Q: An arginine with a phenylalanine for a neighbour marks this site on the NinG protein of bacteriophage lambda.

The target sequence is: MTQRAVNDICRETELAEGLGCISCGTKTAFAWHAGHYRTTAAAGHLRFTRFNIHLQCDVCNVYKSGNIEAYRTALVERYGEAAVLALENNNTPHRWTVEELKEIRLAALADLRALKKLEAA

The starting binder, a nanobody, is: QVQLVESGGGLVQAGGSLRLSCAASGFESKLYEMAWFRRAPGKEREFVAAIHLIAPTAFYTDSVKGRFTISRDHAKNTVSLQMNSLRPEDTAVYYCATWPLIRGGFYWGQGTRVTVSA

Folding the sequences together gives this model.
Amino acid sequence: MTQRAVNDICRETELAEGLGCISCGTKTAFAWHAGHYRTTAAAGHLRFTRFNIHLQCDVCNVYKSGNIEAYRTALVERYGEAAVLALENNNTPHRWTVEELKEIRLAALADLRALKKLEAA
Amino acid sequence: QVQLVESGGGLVQAGGSLRLSCAASGFESKLYEMAWFRRAPGKEREFVAAIHLIAPTAFYTDSVKGRFTISRDHAKNTVSLQMNSLRPEDTAVYYCATWPLIRGGFYWGQGTRVTVSA
């Protein structure tokens, strides 16, 4: 529930901005995904960090296993290498409480509603 | 309207401390990170620190780890950067920024100047 809501606002925001796949740049895809730079399995503490989640096409996310090399190159171009290194080197564990998960879910759903409202205008 | 207002900059001698603050207003997004970037004379803007607004997750560039601390105040919707053990290399205009949920880029403040004399 919470991860789906966060993935949805990350994906839909970048689609609404006319961005393409973070890794390969394509603006046409069979399916669009919210691709995690550091996976939930490897970095559960970053699973709700928007900096870690960007639009990816199905080819890059699934068939190229995230296309991490191209992903990193694009993140460096967008945010600078210092920011990407800070993301890569953040290994401070965090245990998510029920209250945090609910707060994050409600925030993500509210942002998605706001995005849909802007599109209707 | 979205506004990010930085404050707390100034002139300080090496080894000194400053505390920067960023106040956000007019911002409808609820799920985002707040960040500090800086631009030194003749250089491009570079990342300093970021903090998640709901979880206490903070990120730092290597050159400021142990010296700078980013923090948030939920009640005031502000983010602060405590800068200790300042060095002349920290001289820059410091910008507060958000990872905006609607654009995929940043909203930026005007910046606050920090000058660290030898």

How are its mutants judged?

A: Structures and outcomes alike are computed, not measured, with each effect coming from a comparison of predicted interfaces. Each mutant is made from the running best and compared with it. Numbering is sequential along each chain, not an antibody scheme.

Q: Where does the starting binder sit?

A: Its CDR1 loop meets target Thr49, Arg50 and the helix bearing Ala107 and Asp111. CDR2 reaches target residues including Leu46, Asn90, Trp96 and Glu103, while CDR3 meets target Glu17, Phe51 and Tyr79.

Q: What do Phe59Val in CDR2 and Gly104Tyr in CDR3 do?

A: Predicted binding is much weaker. Binder Phe59 lies against target Leu46, Thr49, Ala86, Leu87 and Asn90, but valine keeps only Asn90, probably being too short to fill this largely nonpolar patch. The tyrosine, like the glycine, only grazes target Glu17, and the binder shifts position.

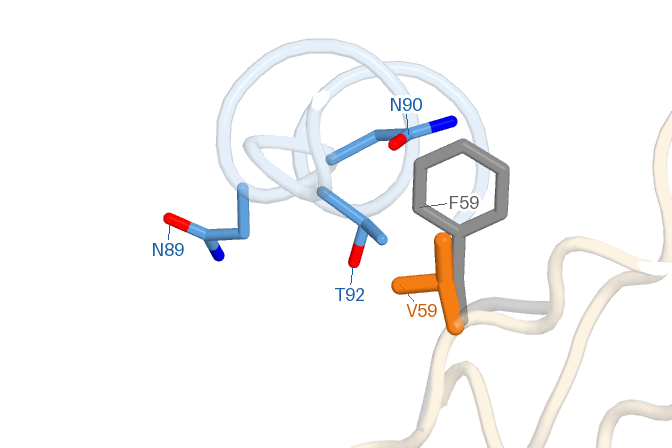
Phe59Val near target Asn89, Asn90 and Thr92, with the old binder overlaid on the new pose, the old side chain gray, the new one orange and target residues blue. Each close-up shows one of several predicted models, with close polar atoms joined by dashes; some don't hold up in repeat predictions, and the text doesn't count them.

Q: And Phe59Ala with Trp99Lys in CDR3?

A: The modelled interface deteriorates sharply. Alanine also retains only target Asn90. Binder Trp99 rests against target Phe51 and Tyr79, whereas lysine loses Phe51 and brings a positive charge near target Arg50. Lost packing and repulsion may both contribute.

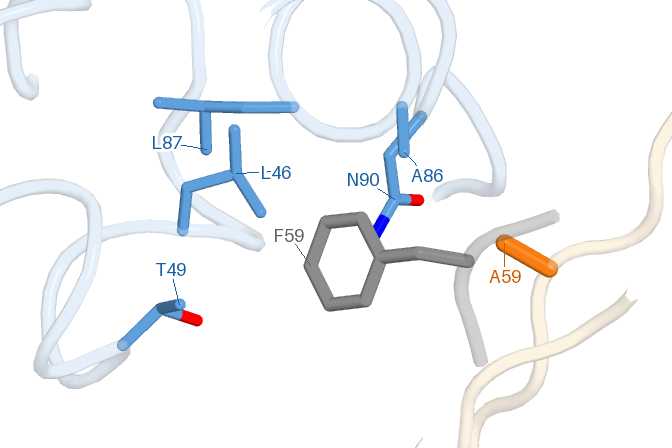
Phe59Ala among target Leu46, Thr49, Ala86, Leu87 and Asn90.

Q: What about Glu28His in CDR1 with Arg103Gly in CDR3?

A: This mutant has much weaker predicted binding. Histidine gives up a faint contact with target Asp111, and glycine loses the backbone hydrogen bond from binder Arg103 to target Glu17, perhaps by loosening the loop. Hydrogen bonds from binder Glu33, His52 and Ala58 also disappear.

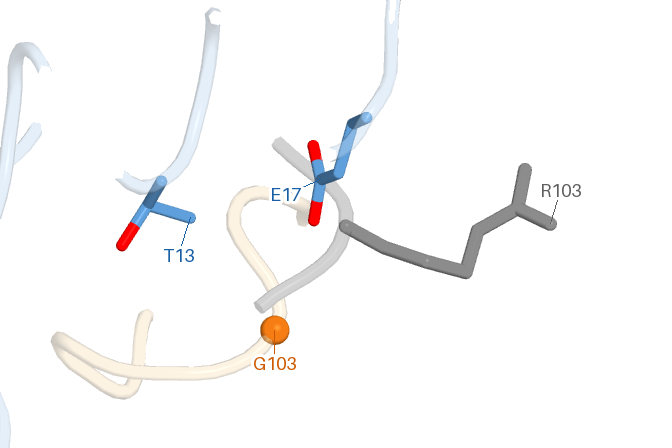
Arg103Gly beside target Thr13 and Glu17.

Q: How does Thr57Ser in CDR2 fare with Arg103Tyr?

A: Predicted binding is far weaker. Serine drops threonine's light contacts with target His45, Leu46 and Asn90, and tyrosine loses the backbone bond to target Glu17. Binder Phe59 also parts from target Leu46, and new CDR3 contacts do not compensate.

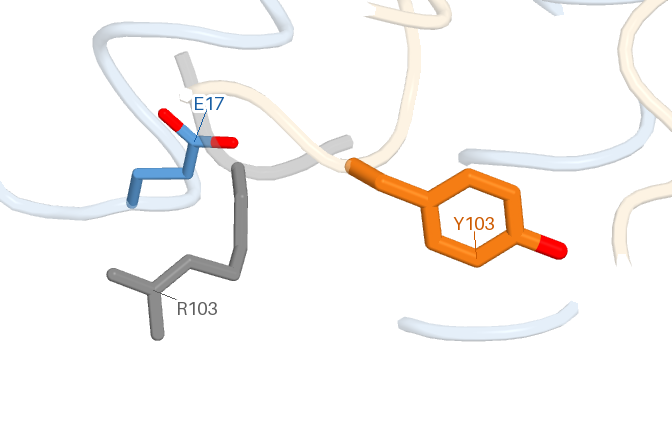
Arg103Tyr beside target Glu17.

Q: What follows from Lys30Asp in CDR1 and Leu101Lys in CDR3?

A: The modelled interface deteriorates. Binder Lys30 touches target Ala107 and bonds through its backbone to target Asp111; aspartate holds neither, possibly repelled by that acid. The new Lys101 reaches target Thr13 and Asp111, but sits near the like charge of target Arg50, which leucine only brushes.

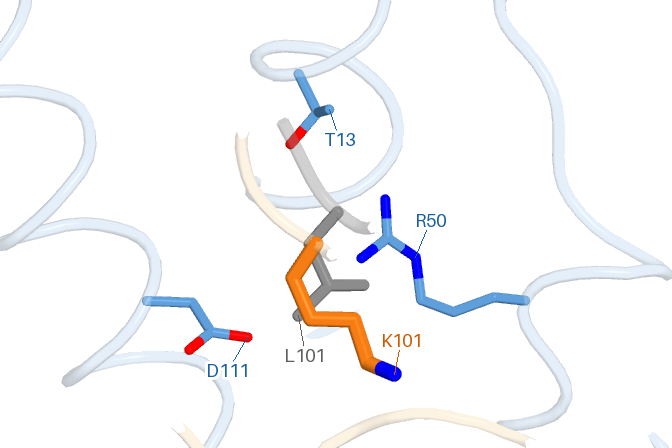
Leu101Lys with target Thr13, Arg50 and Asp111.

Q: And Leu31Lys in CDR1 with Trp99Gln?

A: Predicted binding is much weaker, and the binder cannot be placed reliably. In the running best, Leu31 covers target Ala107 and Ala108, and Trp99 meets target Phe51 and Tyr79. Polar replacements plausibly suit these nonpolar surfaces poorly.

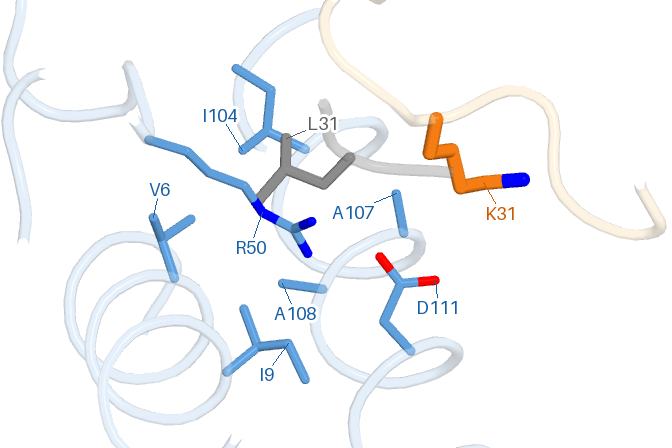
Leu31Lys with target residues including Val6, Arg50, Ala107 and Ala108.

Q: What about Leu31Met with Ile54Arg in CDR2?

A: Predicted binding is about the same. Methionine keeps leucine's contacts and adds target Val6, Ile104 and a backbone bond to Asp111. Arginine trades isoleucine's packing against target Glu103 and Ile104 for a salt bridge to Glu103 and contact with Ala107. The contacts do not explain the lack of gain, and neither substitution is kept.

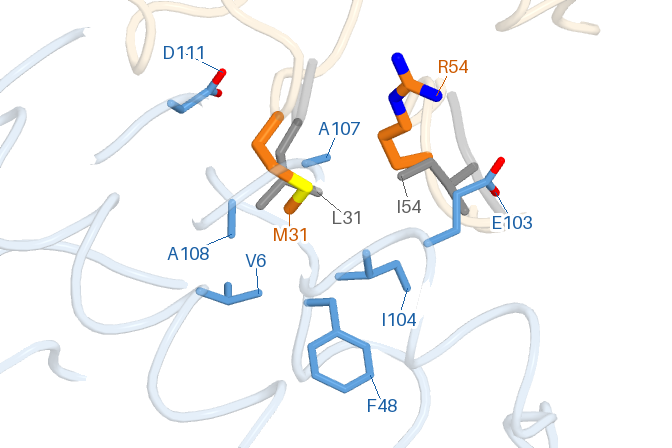
Leu31Met and Ile54Arg with target Val6, Glu103, Ile104, Ala107, Ala108 and Asp111.

Q: How do Ser29Thr in CDR1 and Ile102Val in CDR3 compare?

A: The modelled interface is essentially unchanged. Threonine meets target Asp111 more fully than serine does, while valine skims target Glu17, as isoleucine does, and Thr13. Both substitutions are conservative, and the start remains the running best.

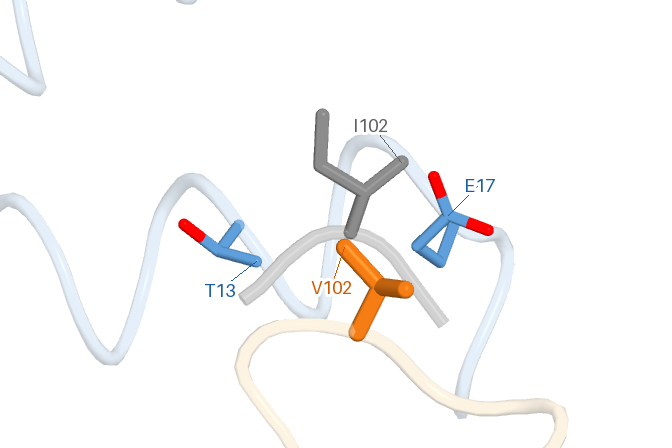
Ile102Val near target Thr13 and Glu17, with the old binder overlaid on the new pose.

Q: What happens with Tyr32Gln in CDR1 and Arg103Lys?

A: Weaker binding is predicted. Glutamine settles against target Arg50, which tyrosine hardly reaches, but lysine loses the backbone bond to target Glu17 despite keeping the charge. CDR2 also loses contacts with target Leu46, Thr49 and His94.

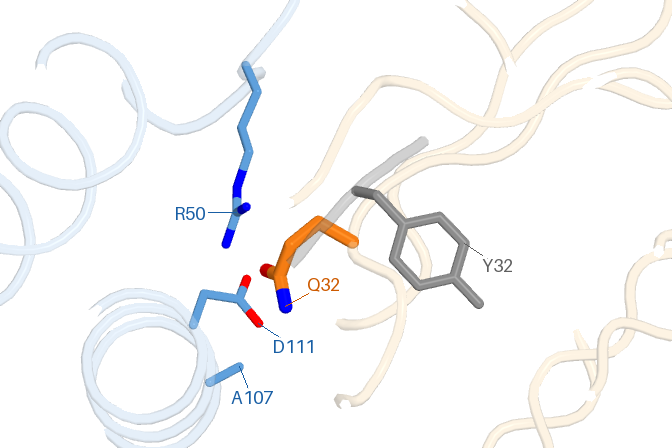
Tyr32Gln with target Arg50, Ala107 and Asp111.

Q: And Tyr32Thr with Ile54Asp?

A: The modelled interface deteriorates badly, leaving no dependable placement. Binder Tyr32 has only a slight contact with target Arg50 to lose. Aspartate replaces a nonpolar side chain beside target Glu103 and Ile104, so repulsion is plausible, though its effect is not isolated.

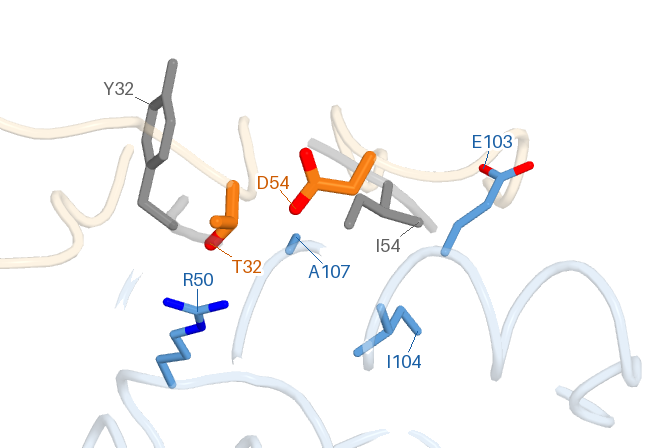
Ile54Asp and Tyr32Thr with target Arg50, Glu103, Ile104 and Ala107.

Q: What does Lys30Tyr do alongside Phe106Val in CDR3?

A: Predicted binding is weaker. Tyrosine keeps lysine's contacts and adds target Ala110, while valine still meets target Tyr79. The cost may lie in CDR2, which loses hydrogen bonds to target Phe48 and Asn90 and contact with His94.

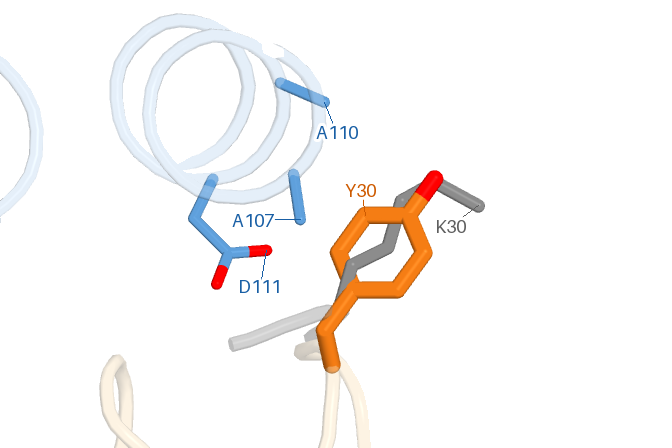
Lys30Tyr beside target Ala107, Ala110 and Asp111.

Q: What about Glu33Gln in CDR1 with Arg103Lys?

A: Much weaker binding is predicted. Binder Glu33 lies against target Thr49 and hydrogen-bonds to the backbone of target Arg50; glutamine merely brushes Thr49, perhaps because a neutral amide accepts that bond less well. Lysine again loses the bond to target Glu17.

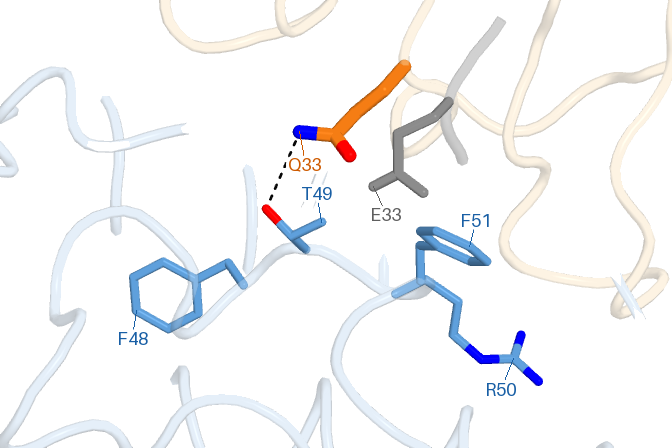
Glu33Gln with target Phe48, Thr49, Arg50 and Phe51.

Q: How does Phe59Met fare with Leu101Tyr?

A: The modelled interface deteriorates. Methionine gains target Phe51 but loses Leu46 and Thr49, suggesting that a flexible chain replaces the ring imperfectly. Tyrosine reaches further than leucine, contacting target Ile9, Cys10 and Arg50 with a backbone bond to Thr13, without rescuing the mutant.

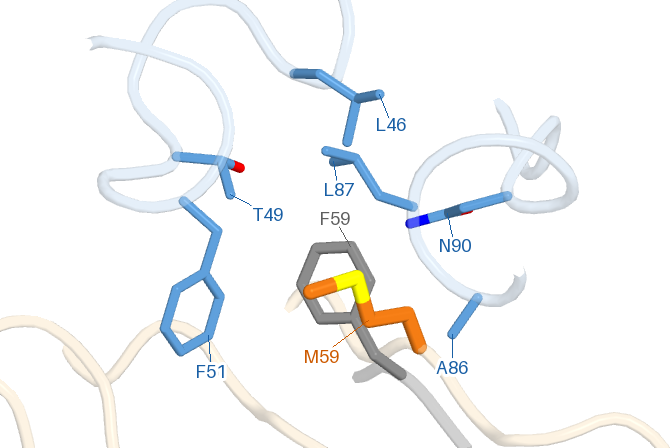
Phe59Met among target Leu46, Thr49, Phe51, Ala86, Leu87 and Asn90.

Q: And Ala55Gly in CDR2 with Trp99Leu?

A: Predicted binding is stronger, and this mutant becomes the running best. Leucine keeps tryptophan's contacts with target Phe51 and Tyr79, while glycine retains little of alanine's contact with target Trp96. Binder Leu31 gains a backbone bond to target Arg50, and binder Glu33 and Leu101 reach target Phe51 and Arg78 respectively, though binder Phe106 leaves Tyr79. A smaller nonpolar residue at 99 may let the loops settle, but either substitution could be responsible.

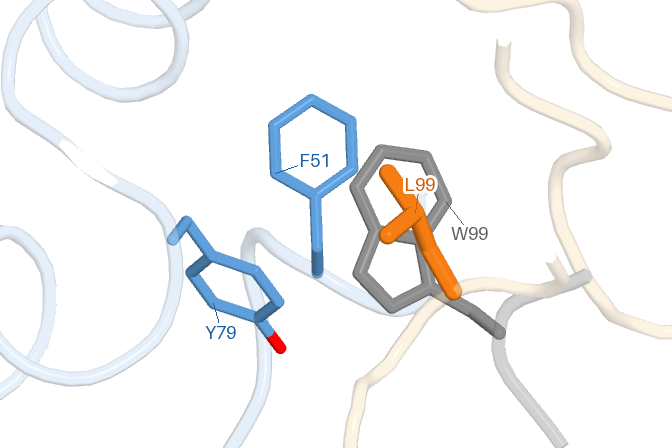
Trp99Leu against target Phe51 and Tyr79.

Q: From there, what do Gly55Lys and Leu99Lys do?

A: The modelled interface deteriorates greatly. Binder Lys55, like glycine, only grazes target Trp96 and Glu100. Binder Lys99 keeps target Phe51 and hydrogen-bonds to Tyr79, but again puts a positive charge beside target Arg50, a likely penalty. The binder shifts, and its Leu31 loses the bond to that arginine.

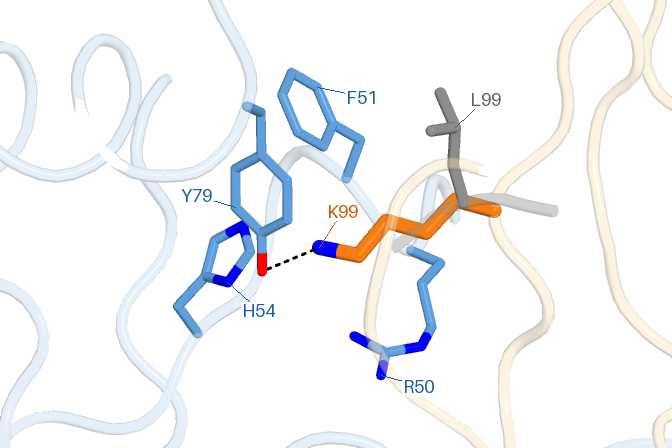
Leu99Lys with target Arg50, Phe51, His54 and Tyr79.

Q: What about Phe59Met with Arg103Thr?

A: Predicted binding is far weaker. Methionine again lets go of target Leu46 and Thr49. Binder Arg103 only skims target Glu17 in this running best, as does threonine, so the clearer local loss is at 59. Binder Glu33 and Leu101 also lose their new contacts.

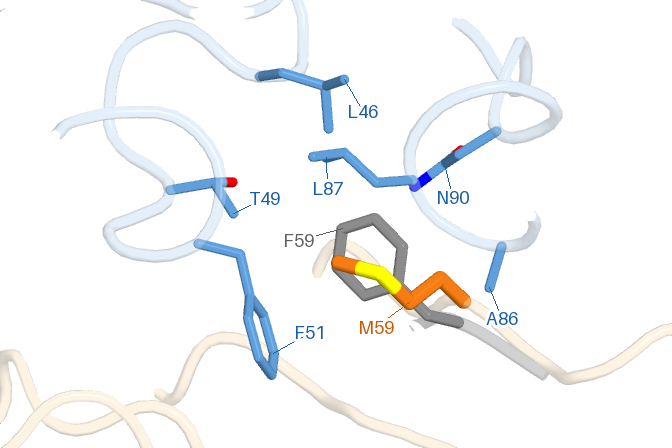
Phe59Met with target Leu46, Thr49, Phe51, Ala86, Leu87 and Asn90.

Q: And Ile54Asp with Leu101Gln?

A: The mutant shows much weaker predicted binding, with no trustworthy pose. The substitutions remove nonpolar side chains from target Glu103 and Ile104, and from target Arg78 and Tyr79, respectively. Both mutants carrying Ile54Asp behave this way, consistent with repulsion from Glu103.

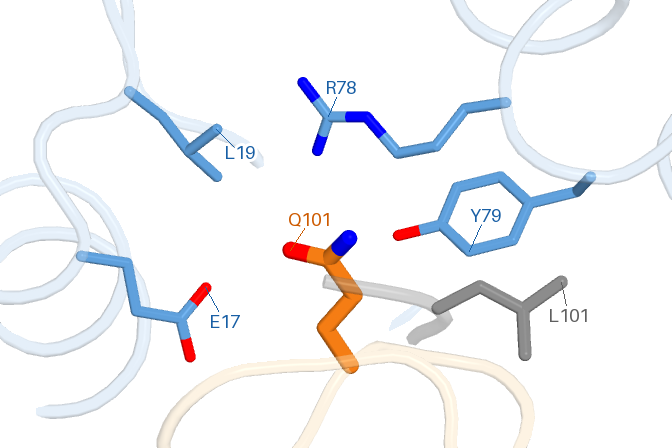
Leu101Gln with target Glu17, Leu19, Arg78 and Tyr79.

Q: What comes of Thr57Ile with Pro100Leu in CDR3?

A: The modelled interface improves, and both substitutions join the running best. Where threonine makes only glancing contacts, isoleucine rests against target His94 and Trp96, whose rings probably favor a nonpolar neighbour. Leucine keeps proline's contact with target Arg50 but not Tyr79. CDR1 gains contacts with target Val6 and Ala107, and the credit cannot be divided between the substitutions.

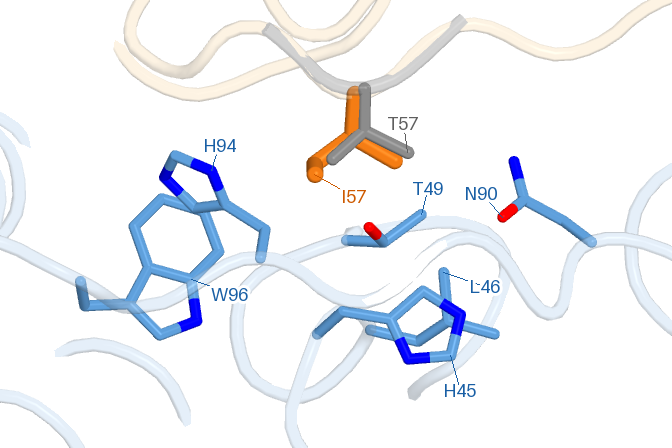
Thr57Ile with target His45, Leu46, Asn90, His94 and Trp96.

Q: How do Leu101Trp and Ile102Thr fare?

A: Predicted binding is weaker. Tryptophan leaves leucine's partner, target Arg78, for a broad patch including target Val6, Ile9 and Arg50. Threonine meets target Asp111 instead of skimming Thr13 and Glu17. Binder Leu31 loses its hold on target Val6 and Arg50, so the large ring may be competing for the same surface.

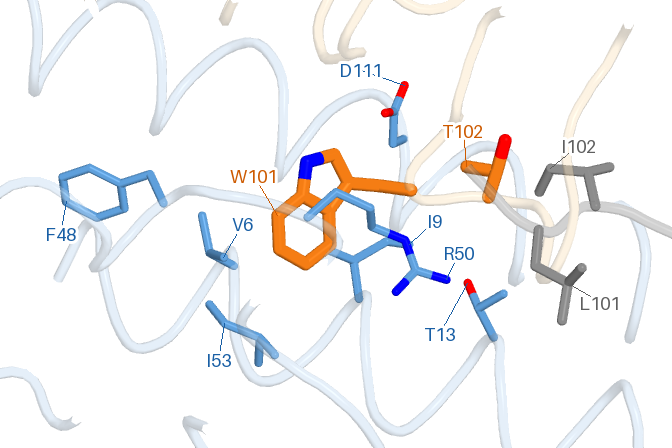
Leu101Trp and Ile102Thr near target Val6, Ile9, Thr13, Arg50 and Asp111, with the old binder overlaid on the new pose.

Q: Which design is best overall?

A: The one carrying Ala55Gly, Thr57Ile, Trp99Leu and Pro100Leu. Its predicted binding is much stronger than the start's, and its interface is modelled with confidence.

Its sequence is: QVQLVESGGGLVQAGGSLRLSCAASGFESKLYEMAWFRRAPGKEREFVAAIHLIGPIAFYTDSVKGRFTISRDHAKNTVSLQMNSLRPEDTAVYYCATLLLIRGGFYWGQGTRVTVSA

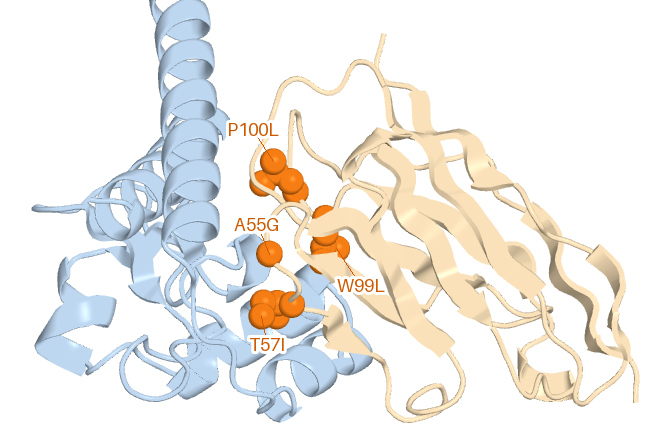
The whole final complex, with the target pale blue, the binder pale orange and side chains that differ from the start as orange spheres.

Q: What does this target want from a binder?

A: The predictions favor nonpolar side chains of fitting size. Binder Phe59 fills the patch around target Leu46, Thr49 and Leu87, and binder Leu99 meets target Phe51 and Tyr79. Binder Ile57 covers target His94 and Trp96, while binder Leu31, Ile54 and framework Phe47 lie along target helices. Binder Leu100 and Leu101 rest against target Arg50 and Arg78.

The favored design also hydrogen-bonds from its Glu33 and His52 to the target backbone, and from its own backbone to target Glu17, Asn90 and Asp111.

On the binder, the predictions disfavor smaller or flexible replacements for Phe59, lysine at 99 or 101 near target Arg50, aspartate at 30 or 54 near target acids, and replacement of Glu33 or Arg103. Large rings at 101 add contacts without a better modelled interface. Because the substitutions all come in pairs, each preference remains an inference.